The target was a DUF3136 domain-containing protein from Cyanobacteriota, possibly a single domain of it, with the sequence: MLTAGKVPTIGDLEAGFSTYCQALRRLVAEGRDVESIRRTLCWDYLSRLHTSIPQSYRSPDDLLQRYKRNPTPTRSN

The starting binder was an antibody Fv with the sequence: VH: EVQLVESGGGLVQPGGSLRLSCAASGFTIGSSYMNWVRQAPGKGLEWVANILPGGDKTYYVDSVRGRFTISRDNAKNSLYLQMNSLRAEDTAVYYCARLNFGLDGSNLRGLLYWGQGTLVTVSS VL: DIQMTQSPSTLSASVGDRVTITCRASQSIISFLAWYQQKPRKAPKLLIYKASNLQSGVPSRFSGSGSGTEFTLTISSLQPDDFATYYCQQLFEYPLTFGGGTKVEIK

This is the structural model for those sequences.
């Protein structure tokens, strides 16, 4: 029996999604060039999440544009 | 049980070519981040290249870019490193390693599974 | 590229000593750092992942701490099995660089 694809719960994905979004935001705030940003593991993870659940998660390209408009430096240590 | 077995190392002259293989068992190689890491005699570890799950996206350390090609064959469950234009500084033990990484990012563990290594010697 | 600097490069210690190894990243890697142990002619063994999480089967005398650019691996009471070389690796940005290593030798 074929079922419609199941989307993981938002809670299941947010454990990693928020962390990698914050990493991307930090890279933008640091003024890192786009090619460098696209070479990060956080970019790969965000791309795979968007591909898996496009209705729930924006693409990393879309996030990059949004963060460029509203950069917020993150200095967590 | 996860196993990685490298082969194809040997002695080769500068400018020569060599192809390393890594046979994987206990998991599907196409669903994993697969890596090559090398270690020159008496030296530290150097990450060389990887190939991402699901597609053929690859990354390389600058010193091998354009000379080395990482690839995989899902039917044989095997990883490869084609090494061209070899130099003396490429002399090393080459390890195949699996990066453990989950969709939610919470399972990123680093290189948990390693092969035994295969020695490549580039010498006149 | 993100350079990983380990210190010291060599460390002499006795069984029972508390050993601390330091790793510094040239740019923030948040907590995406792993620690490995390597014995001669053997593949590295994962000890610590995401800076502070102990890999299954690793003795509890090993611990990791740090975030951002500064990280430490601590062995609370050195045992004979712990004389080895230790490496950090950042798993944040390609290339996924290792530190230069720290050889822990018997005093």
């Amino acid at each position: 029996m074929l079922t419609a694809g199941k989307v993981p719960t938002i809670g299941d994905l947010e454990a990693g999604f928020s962390t990698y979004c914050q990493a991307l935001r930090r890279l933008v705030a640091e003024g890192r060039d786009v090619e460098s940003i696209r070479r990060t593991l956080c970019w790969d993870y965000l791309s795979r999440l968007h591909t898996s659940i496009p209705q729930s998660y924006r693409s990393p390209d879309d996030l990059l544009q949004r963060y460029k408009r509203n950069p917020t430096p993150t200095r967590s240590n | 049980e996860v196993q990685l077995v490298e082969s194809g190392g040997g002695l080769v002259q500068p400018g020569g070519s060599l192809r390393l293989s890594c046979a994987a068992s206990g998991f599907t190689i196409g669903s994993s981040y697969m890596n090559w890491v090398r270690q020159a005699p008496g030296k530290g570890l150097e990450w060389v290249a990887n190939i991402l799950p699901g597609g053929d996206k690859t990354y390389y350390v600058d010193s091998v870019r354009g000379r080395f090609t990482i690839s995989r064959d899902n039917a044989k469950n095997s990883l490869y490193l084609q090494m061209n234009s070899l130099r003396a500084e490429d002399t090393a033990v080459y390890y195949c390693a699996r990066l453990n990484f989950g969709l939610d990012g919470s399972n990123l563990r680093g290189l948990l599974y390693w092969g035994q290594g295969t020695l490549v010697t580039v010498s006149s | 590229d993100i350079q990983m600097t380990q210190s010291p490069s060599t460390l002499s210690a006795s069984v029972g000593d508390r050993v601390t190894i330091t790793c510094r990243a040239s740019q923030s890697i948040i907590s995406f750092l792993a620690w490995y142990q390597q014995k001669p002619r053997k593949a590295p063994k994962l000890l610590i992942y995401k800076a502070s999480n102990l890999q299954s089967g690793v003795p509890s005398r090993f611990s990791g701490s740090g975030s951002g650019t500064e990280f430490t691996l601590t062995i609370s009471s050195l045992q004979p099995d712990d004389f080895a070389t230790y490496y950090c690796q950042q798993l944040f940005e390609y290339p996924l660089t290792f530190g230069g290593g720290t050889k822990v030798e018997i005093k």

The site was largely helical. One stretch presented Tyr20, Ala23, Arg26 and Leu27, a loop supplied Arg32, and a second stretch, from Ser36 to Ser52, placed Leu41, Tyr45 and Leu49 among the charged Arg39, Asp44 and Arg48. Target residues carry no prefix here, while H: and L: mark the binder's heavy and light chains, each numbered sequentially. All structures and outcomes were computed rather than measured, and real binding may differ. Each trial was compared with the baseline, the best design up to that point.

Trial 1 changed H:Gly102 to Leu in CDR-H3, along with L:Phe92 to Glu and L:Tyr94 to Leu in CDR-L3. The starting design could not be placed reliably on the target, so none of these residues had assignable contacts. The changes were predicted to hurt binding and were dropped. The variant's placement was also uncertain, leaving no structural explanation.

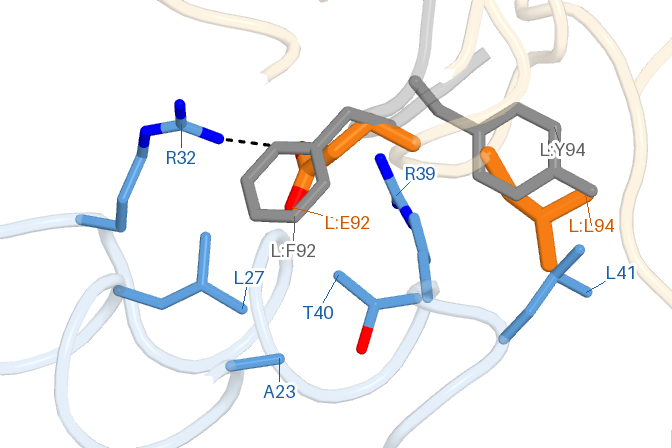
L:Phe92 to Glu and L:Tyr94 to Leu near Leu27, Arg39 and Leu41, with old side chains in gray, new ones in orange and target residues in blue. Each close-up shows one of several predicted models, with close polar atoms joined by dashes; the description keeps to bonds found in a majority of the models.

Trial 2 changed H:Tyr59 to Trp in CDR-H2, again with no earlier contacts to go on. The replacement greatly boosted predicted affinity, and the variant became the baseline. The binder now took up a defined pose, with H:Trp59 against Arg39. The broader indole ring may have offered the arginine a better surface to lie on.

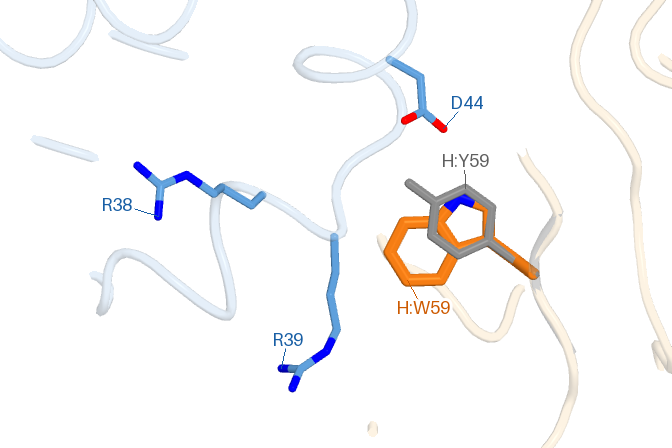
H:Tyr59 to Trp near Arg38, Arg39 and Asp44, with the old binder laid onto the new pose.

Trial 3 combined H:Gly26 to Arg in CDR-H1, H:Leu52 to Gly in CDR-H2 and L:Leu96 to Phe in CDR-L3. The glycine had no consistent contact, whereas H:Leu52 rested on Asp44 and L:Leu96 on Leu41. The variant was predicted to bind far more weakly than the baseline, and it lost its defined pose. Removing one contacting side chain and enlarging another could each have spoiled the fit.

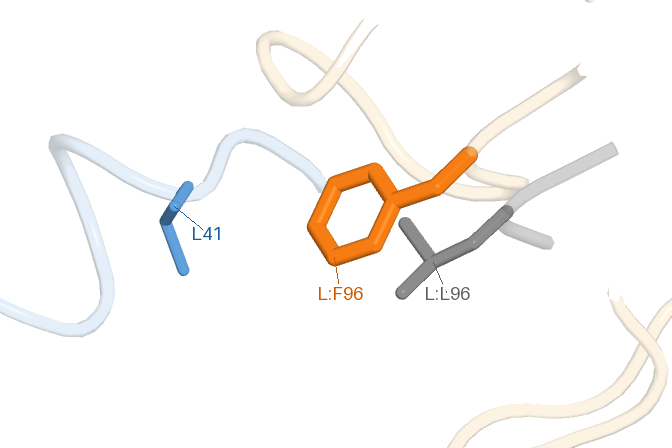
L:Leu96 to Phe beside Leu41.

Trial 4 changed H:Gly105 to Ser in CDR-H3, where the glycine grazed Ala15, Gly16 and Thr19. With serine introduced, the modelled affinity fell. The new residue only brushed Gly16 and Tyr45, so it may have restricted this version of the loop without earning a hydrogen bond to the target.

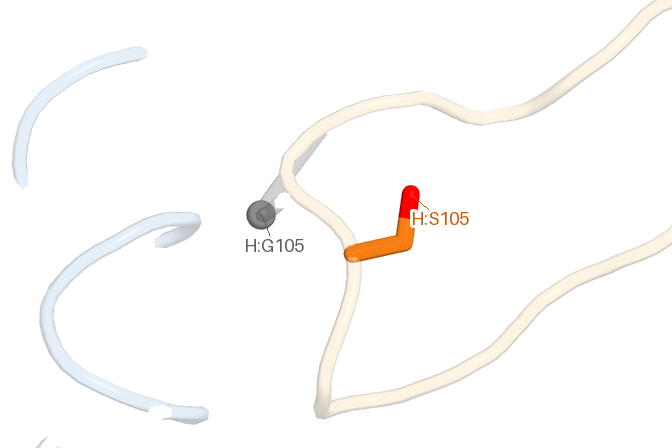
H:Gly105 to Ser, with the old binder laid onto the new pose.

Trial 5 changed H:Tyr33 to Gln in CDR-H1, H:Ser106 to Gln in CDR-H3 and L:Tyr94 to Phe. H:Tyr33 lay against Asp44, and H:Ser106 had no regular partner. L:Tyr94 touched Leu41 and Asp44, hydrogen-bonded to the latter and shared a backbone hydrogen bond with Arg39. The computed verdict was sharply reduced binding. No reliable pose remained, perhaps because both tyrosines around Asp44 had been removed at once.

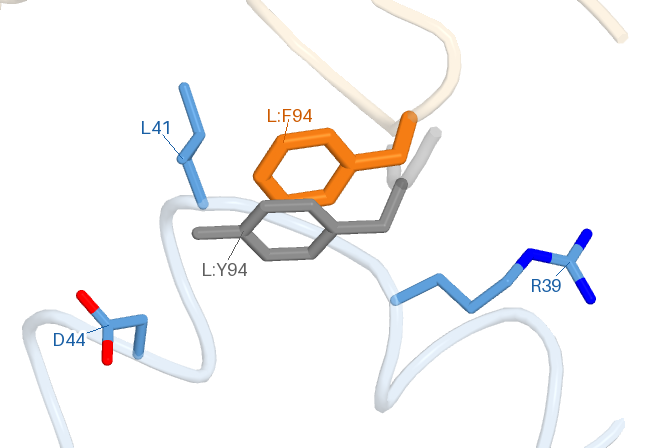
L:Tyr94 to Phe near Arg39, Leu41 and Asp44.

Trial 6 changed H:Phe101 to Trp and H:Gly102 to Asp in CDR-H3. Only the phenylalanine had steady contacts, with Pro8 and Tyr45. The pair was predicted to hurt binding. H:Trp101 lay against Tyr20 and Tyr45 and hydrogen-bonded to Tyr20, but the binder moved and H:Leu108 left Leu41. The larger ring may have gained its contacts at the expense of the surrounding fit, although the aspartate could also have contributed.

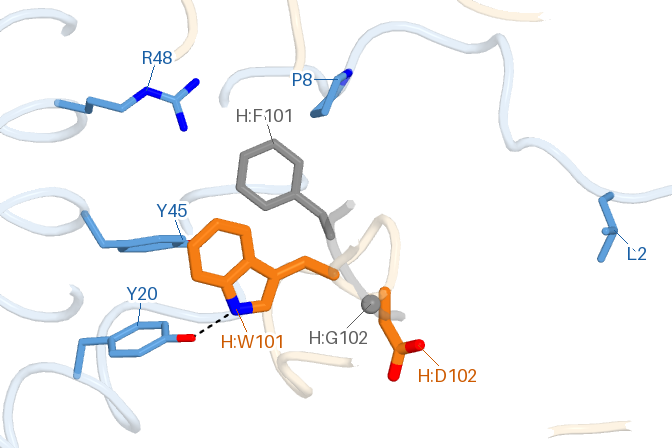
H:Phe101 to Trp and H:Gly102 to Asp near Pro8, Tyr20 and Tyr45.

Trial 7 paired H:Ser31 to Gly in CDR-H1 with L:Leu91 to Arg in CDR-L3. The serine skimmed Val7 and Pro8, and the leucine skimmed Leu41. The replacements severely compromised predicted affinity. Those faint contacts persisted, while the pose shifted and H:Gly26 gained a backbone hydrogen bond to Gly5. The contacts did not explain the loss, though a charge beside the nonpolar Leu41 may have been costly.

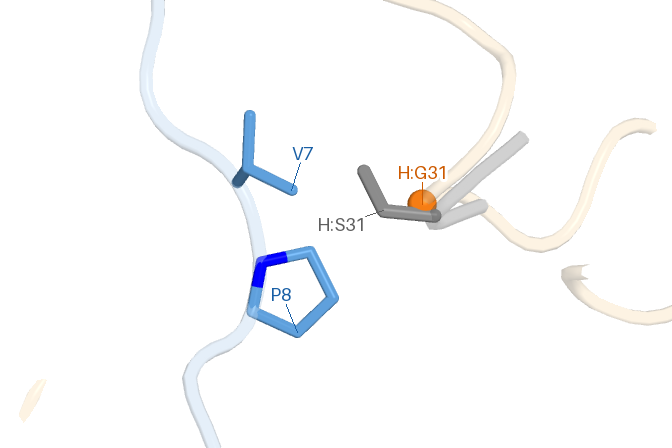
H:Ser31 to Gly beside Val7 and Pro8.

Trial 8, still built on the trial 2 design, changed H:Asp104 to Gly in CDR-H3, L:Phe92 to Leu and L:Tyr94 to Leu. The aspartate had no stable contact, L:Phe92 sat on Leu27 and Thr40 with a backbone bond to Leu41, and L:Tyr94 engaged Arg39, Leu41 and Asp44. The variant was predicted to bind more tightly and became the baseline.

In the shifted pose, H:Gly104 grazed Asp12 and Ala15, and L:Leu92 kept the phenylalanine's contacts with less bulk. L:Leu94 held only Arg39, through its backbone, while H:Tyr33 took over the packing against Leu41 and the hydrogen bond to Asp44. L:Glu93 also reached Ser36. Smaller side chains may together have let the binder settle better.

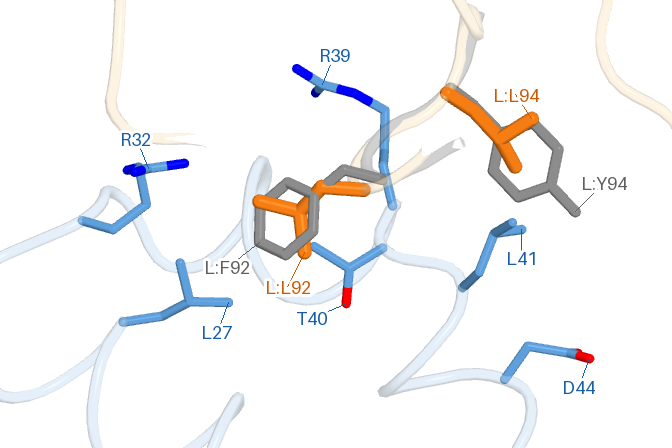
L:Phe92 to Leu and L:Tyr94 to Leu near Leu27, Arg39, Thr40, Leu41 and Asp44.

Trial 9 changed H:Trp59 to Tyr and H:Gly105 to Ser, at positions that no longer touched the target consistently. With both introduced, predicted affinity rose, and the pair was carried forward. H:Tyr59 made no steady contact, but H:Ser105 formed a backbone hydrogen bond to Tyr20. Nearby, H:Phe101 gained Leu41, and H:Leu103 gained Tyr45 and Leu49, suggesting a better-seated CDR-H3. Serine had been unfavorable in trial 4, so its effect probably depended on context, perhaps on the new glycine beside it.

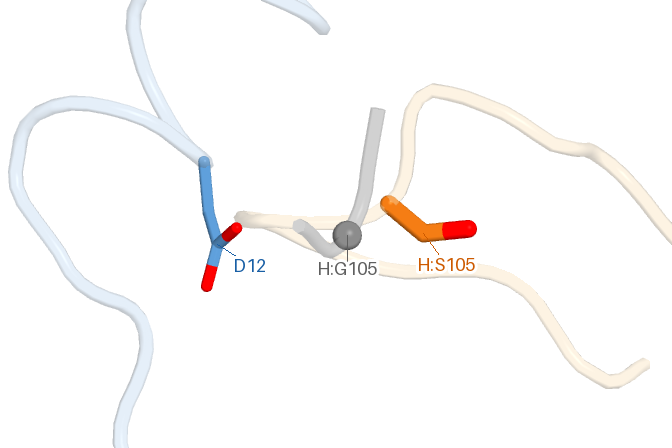
H:Gly105 to Ser near Asp12.

Trial 10 changed H:Gly102 to Glu, where the glycine just reached Tyr45. The computed verdict was essentially unchanged binding, and the baseline stood. The glutamate lightly touched Thr3, Tyr45 and Arg48 without forming a salt bridge, and H:Phe101 gained a backbone hydrogen bond to Arg48. The position seemed to have room for this side chain but little use for it.

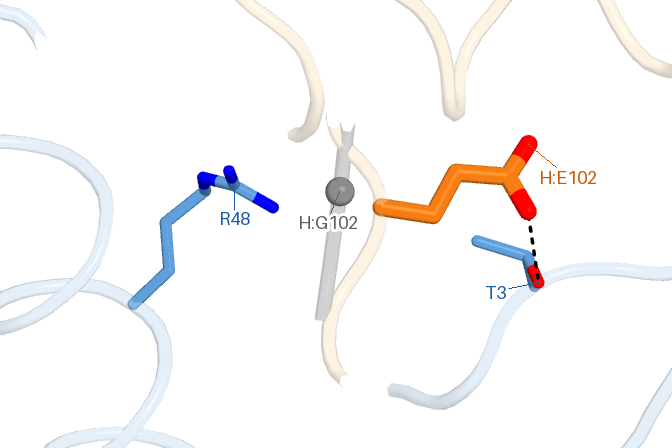
H:Gly102 to Glu near Thr3 and Arg48.

Trial 11 changed L:Ile30 to Leu in CDR-L1 and L:Leu92 to Phe. The isoleucine covered Ala23, Arg26 and Leu27, next to L:Leu92 on Leu27 and Thr40. The changes were predicted to hurt binding badly. L:Leu30 lost Leu27 and L:Phe92 lost Thr40, which L:Glu93 picked up. The binder also moved, drawing H:Tyr33 off Leu41 and H:Phe101 off Tyr20 and Leu41. Both replacements were hydrophobic, so shape was the likelier problem.

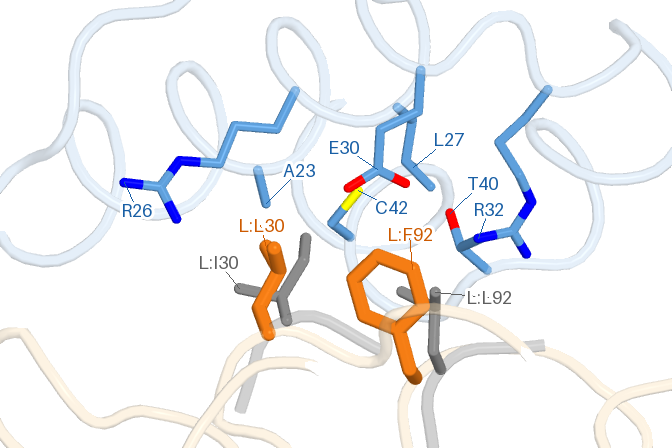
L:Ile30 to Leu and L:Leu92 to Phe near Ala23, Arg26, Leu27 and Thr40.

Trial 12 changed L:Glu93 to Gln in CDR-L3. The glutamate formed a salt bridge with Arg32 and lay along Ser36 and Arg39. The replacement compromised modelled affinity. Glutamine touched Ser36 and Thr40 and offered Arg32 only a hydrogen bond. In the altered pose, H:Phe101 lost Tyr20 and H:Leu103 lost Tyr45 and Leu49. Since the two side chains are similar in size, the charge probably helped to hold the binder in register.

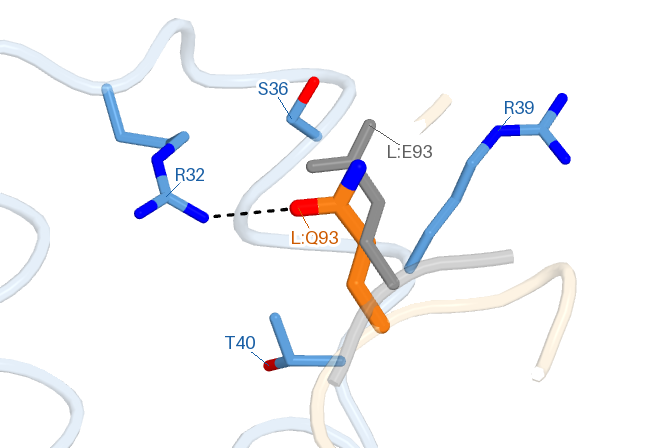
L:Glu93 to Gln among Arg32, Ser36, Arg39 and Thr40.

Trial 13 combined H:Ser105 to Pro, L:Leu92 to Phe and L:Leu94 to Gln. The old residues made backbone hydrogen bonds to Tyr20, Leu41 and Arg39, respectively. The variant was expected to bind far more weakly than the baseline. The light-chain bonds survived, but H:Pro105 lost Tyr20, H:Gly104 lost Tyr45, H:Ser106 lost Ala15 and H:Tyr33 lost Leu41. New contacts, including H:Asn107 with Tyr20 and L:Gln94 with Arg39, evidently did not compensate. Proline, rigid and lacking an amide hydrogen, may have distorted CDR-H3, but its effect was not isolated.

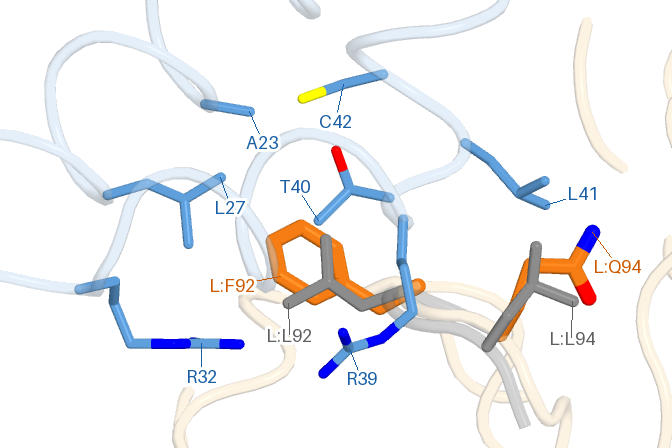
L:Leu92 to Phe and L:Leu94 to Gln near Leu27, Arg39, Thr40 and Leu41.

Trial 14 changed only L:Leu92 to Phe, at the contact with Leu27 and Thr40. With the ring introduced, predicted affinity fell steeply. It kept Leu27 and the backbone bond to Leu41 but ceded Thr40 to L:Glu93, while H:Gly104, H:Ser105 and H:Ser106 lost their partners. Extra bulk here apparently disturbed the heavy chain's fit as well, and could have explained much of the loss in trials 11 and 13.

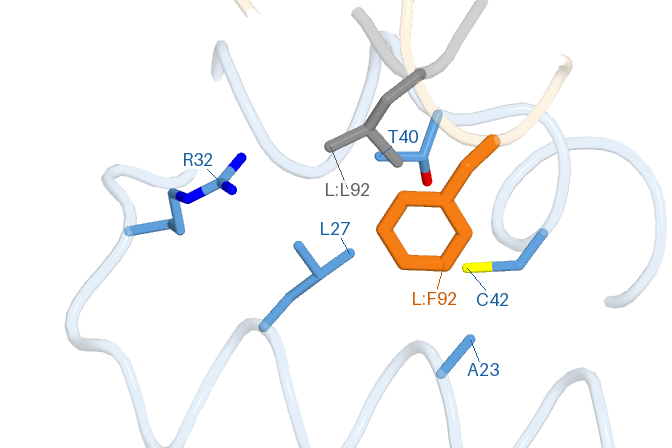
L:Leu92 to Phe near Ala23, Leu27, Thr40 and Cys42.

Trial 15 changed H:Leu103 to Ile and H:Asn107 to Asp in CDR-H3, together with L:Leu92 to Ala. H:Leu103 nestled against Tyr45, Arg48 and Leu49, H:Asn107 grazed Tyr20, and L:Leu92 met Leu27 and Thr40. The modelled verdict was greatly reduced binding. H:Ile103 merely brushed Asp12, H:Asp107 found no partner, and L:Ala92 kept only its backbone bond. The CDR-H3 hydrogen bonds to Tyr20 and Tyr45 also vanished. Lost hydrophobic packing on both chains was a plausible cause.

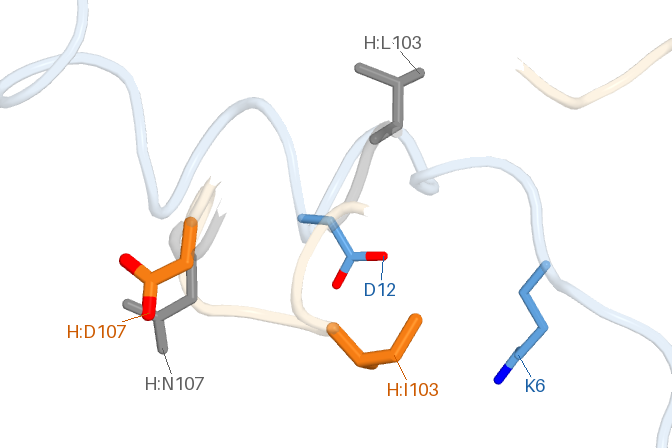
H:Leu103 to Ile and H:Asn107 to Asp near Lys6 and Asp12, with the old binder laid onto the new pose.

Trial 16 changed H:Leu52 to Asp, H:Gly104 to Ala and, in CDR-L1, L:Ser28 to Leu. The leucine rested on Asp44, and the glycine and serine made backbone hydrogen bonds to Tyr45 and Arg32, respectively. The changes were predicted to hurt binding. As the binder shifted, salt bridges joined H:Asp52 to Arg48 and H:Lys57 to Asp44, and L:Leu28 added contacts with Arg26 and Glu30. However, CDR-H3 lost its bonds to Tyr20 and Tyr45 and its contact with Ala15, and H:Tyr33 left Leu41. These losses appeared to outweigh the gains.

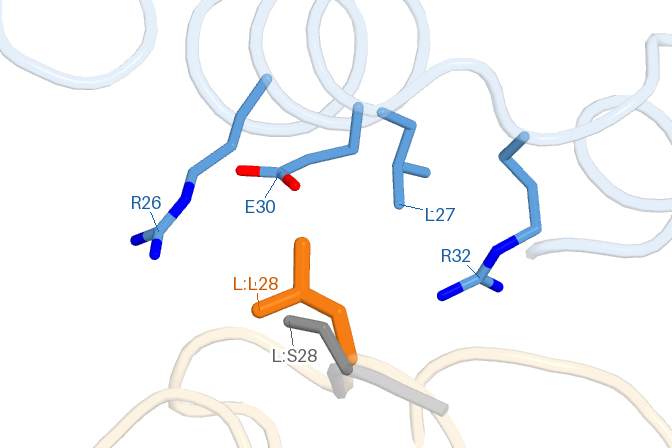
L:Ser28 to Leu near Arg26, Leu27, Glu30 and Arg32.

The best design was therefore that of trial 9, which had a confidently modelled interface and was predicted to bind far better than the start. It carried H:Asp104 to Gly, H:Gly105 to Ser, L:Phe92 to Leu and L:Tyr94 to Leu, the early tryptophan having reverted to H:Tyr59. Its sequence was: VH: EVQLVESGGGLVQPGGSLRLSCAASGFTIGSSYMNWVRQAPGKGLEWVANILPGGDKTYYVDSVRGRFTISRDNAKNSLYLQMNSLRAEDTAVYYCARLNFGLGSSNLRGLLYWGQGTLVTVSS VL: DIQMTQSPSTLSASVGDRVTITCRASQSIISFLAWYQQKPRKAPKLLIYKASNLQSGVPSRFSGSGSGTEFTLTISSLQPDDFATYYCQQLLELPLTFGGGTKVEIK

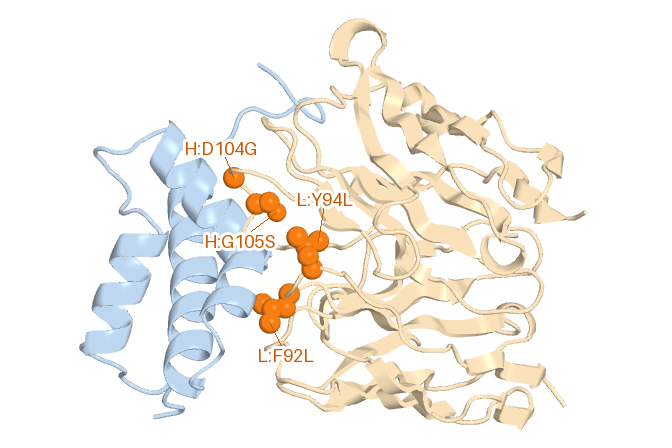
The final complex, with the target in pale blue, the binder in pale orange and side chains that differ from the start as orange spheres.

Overall, the predictions favored closely fitted hydrophobic side chains across both helical stretches. H:Tyr33, H:Phe101, H:Leu108 and L:Leu96 surrounded Leu41, H:Leu103 covered Tyr45 and Leu49, and L:Ile30 and L:Phe32 covered the surface around Ala23. The clearest preferences were for the medium-sized, aliphatic L:Leu92 against Leu27 and Thr40, and for the negatively charged L:Glu93 opposite Arg32. Hydrogen bonds completed the interface, from H:Tyr33 to Asp44, from the CDR-L3 backbone to Arg39 and Leu41, and from the small H:Gly104 and H:Ser105 to Tyr45 and Tyr20.

The predictions argued against phenylalanine in place of L:Leu92 and against neutralizing L:Glu93. Less certainly, because those replacements came in groups, they disfavored shortening the contacting leucines, placing a charge beside Leu41 or stiffening the tip of CDR-H3. Added hydrogen bonds and salt bridges brought no predicted benefit when CDR-H3 lost its established contacts in exchange.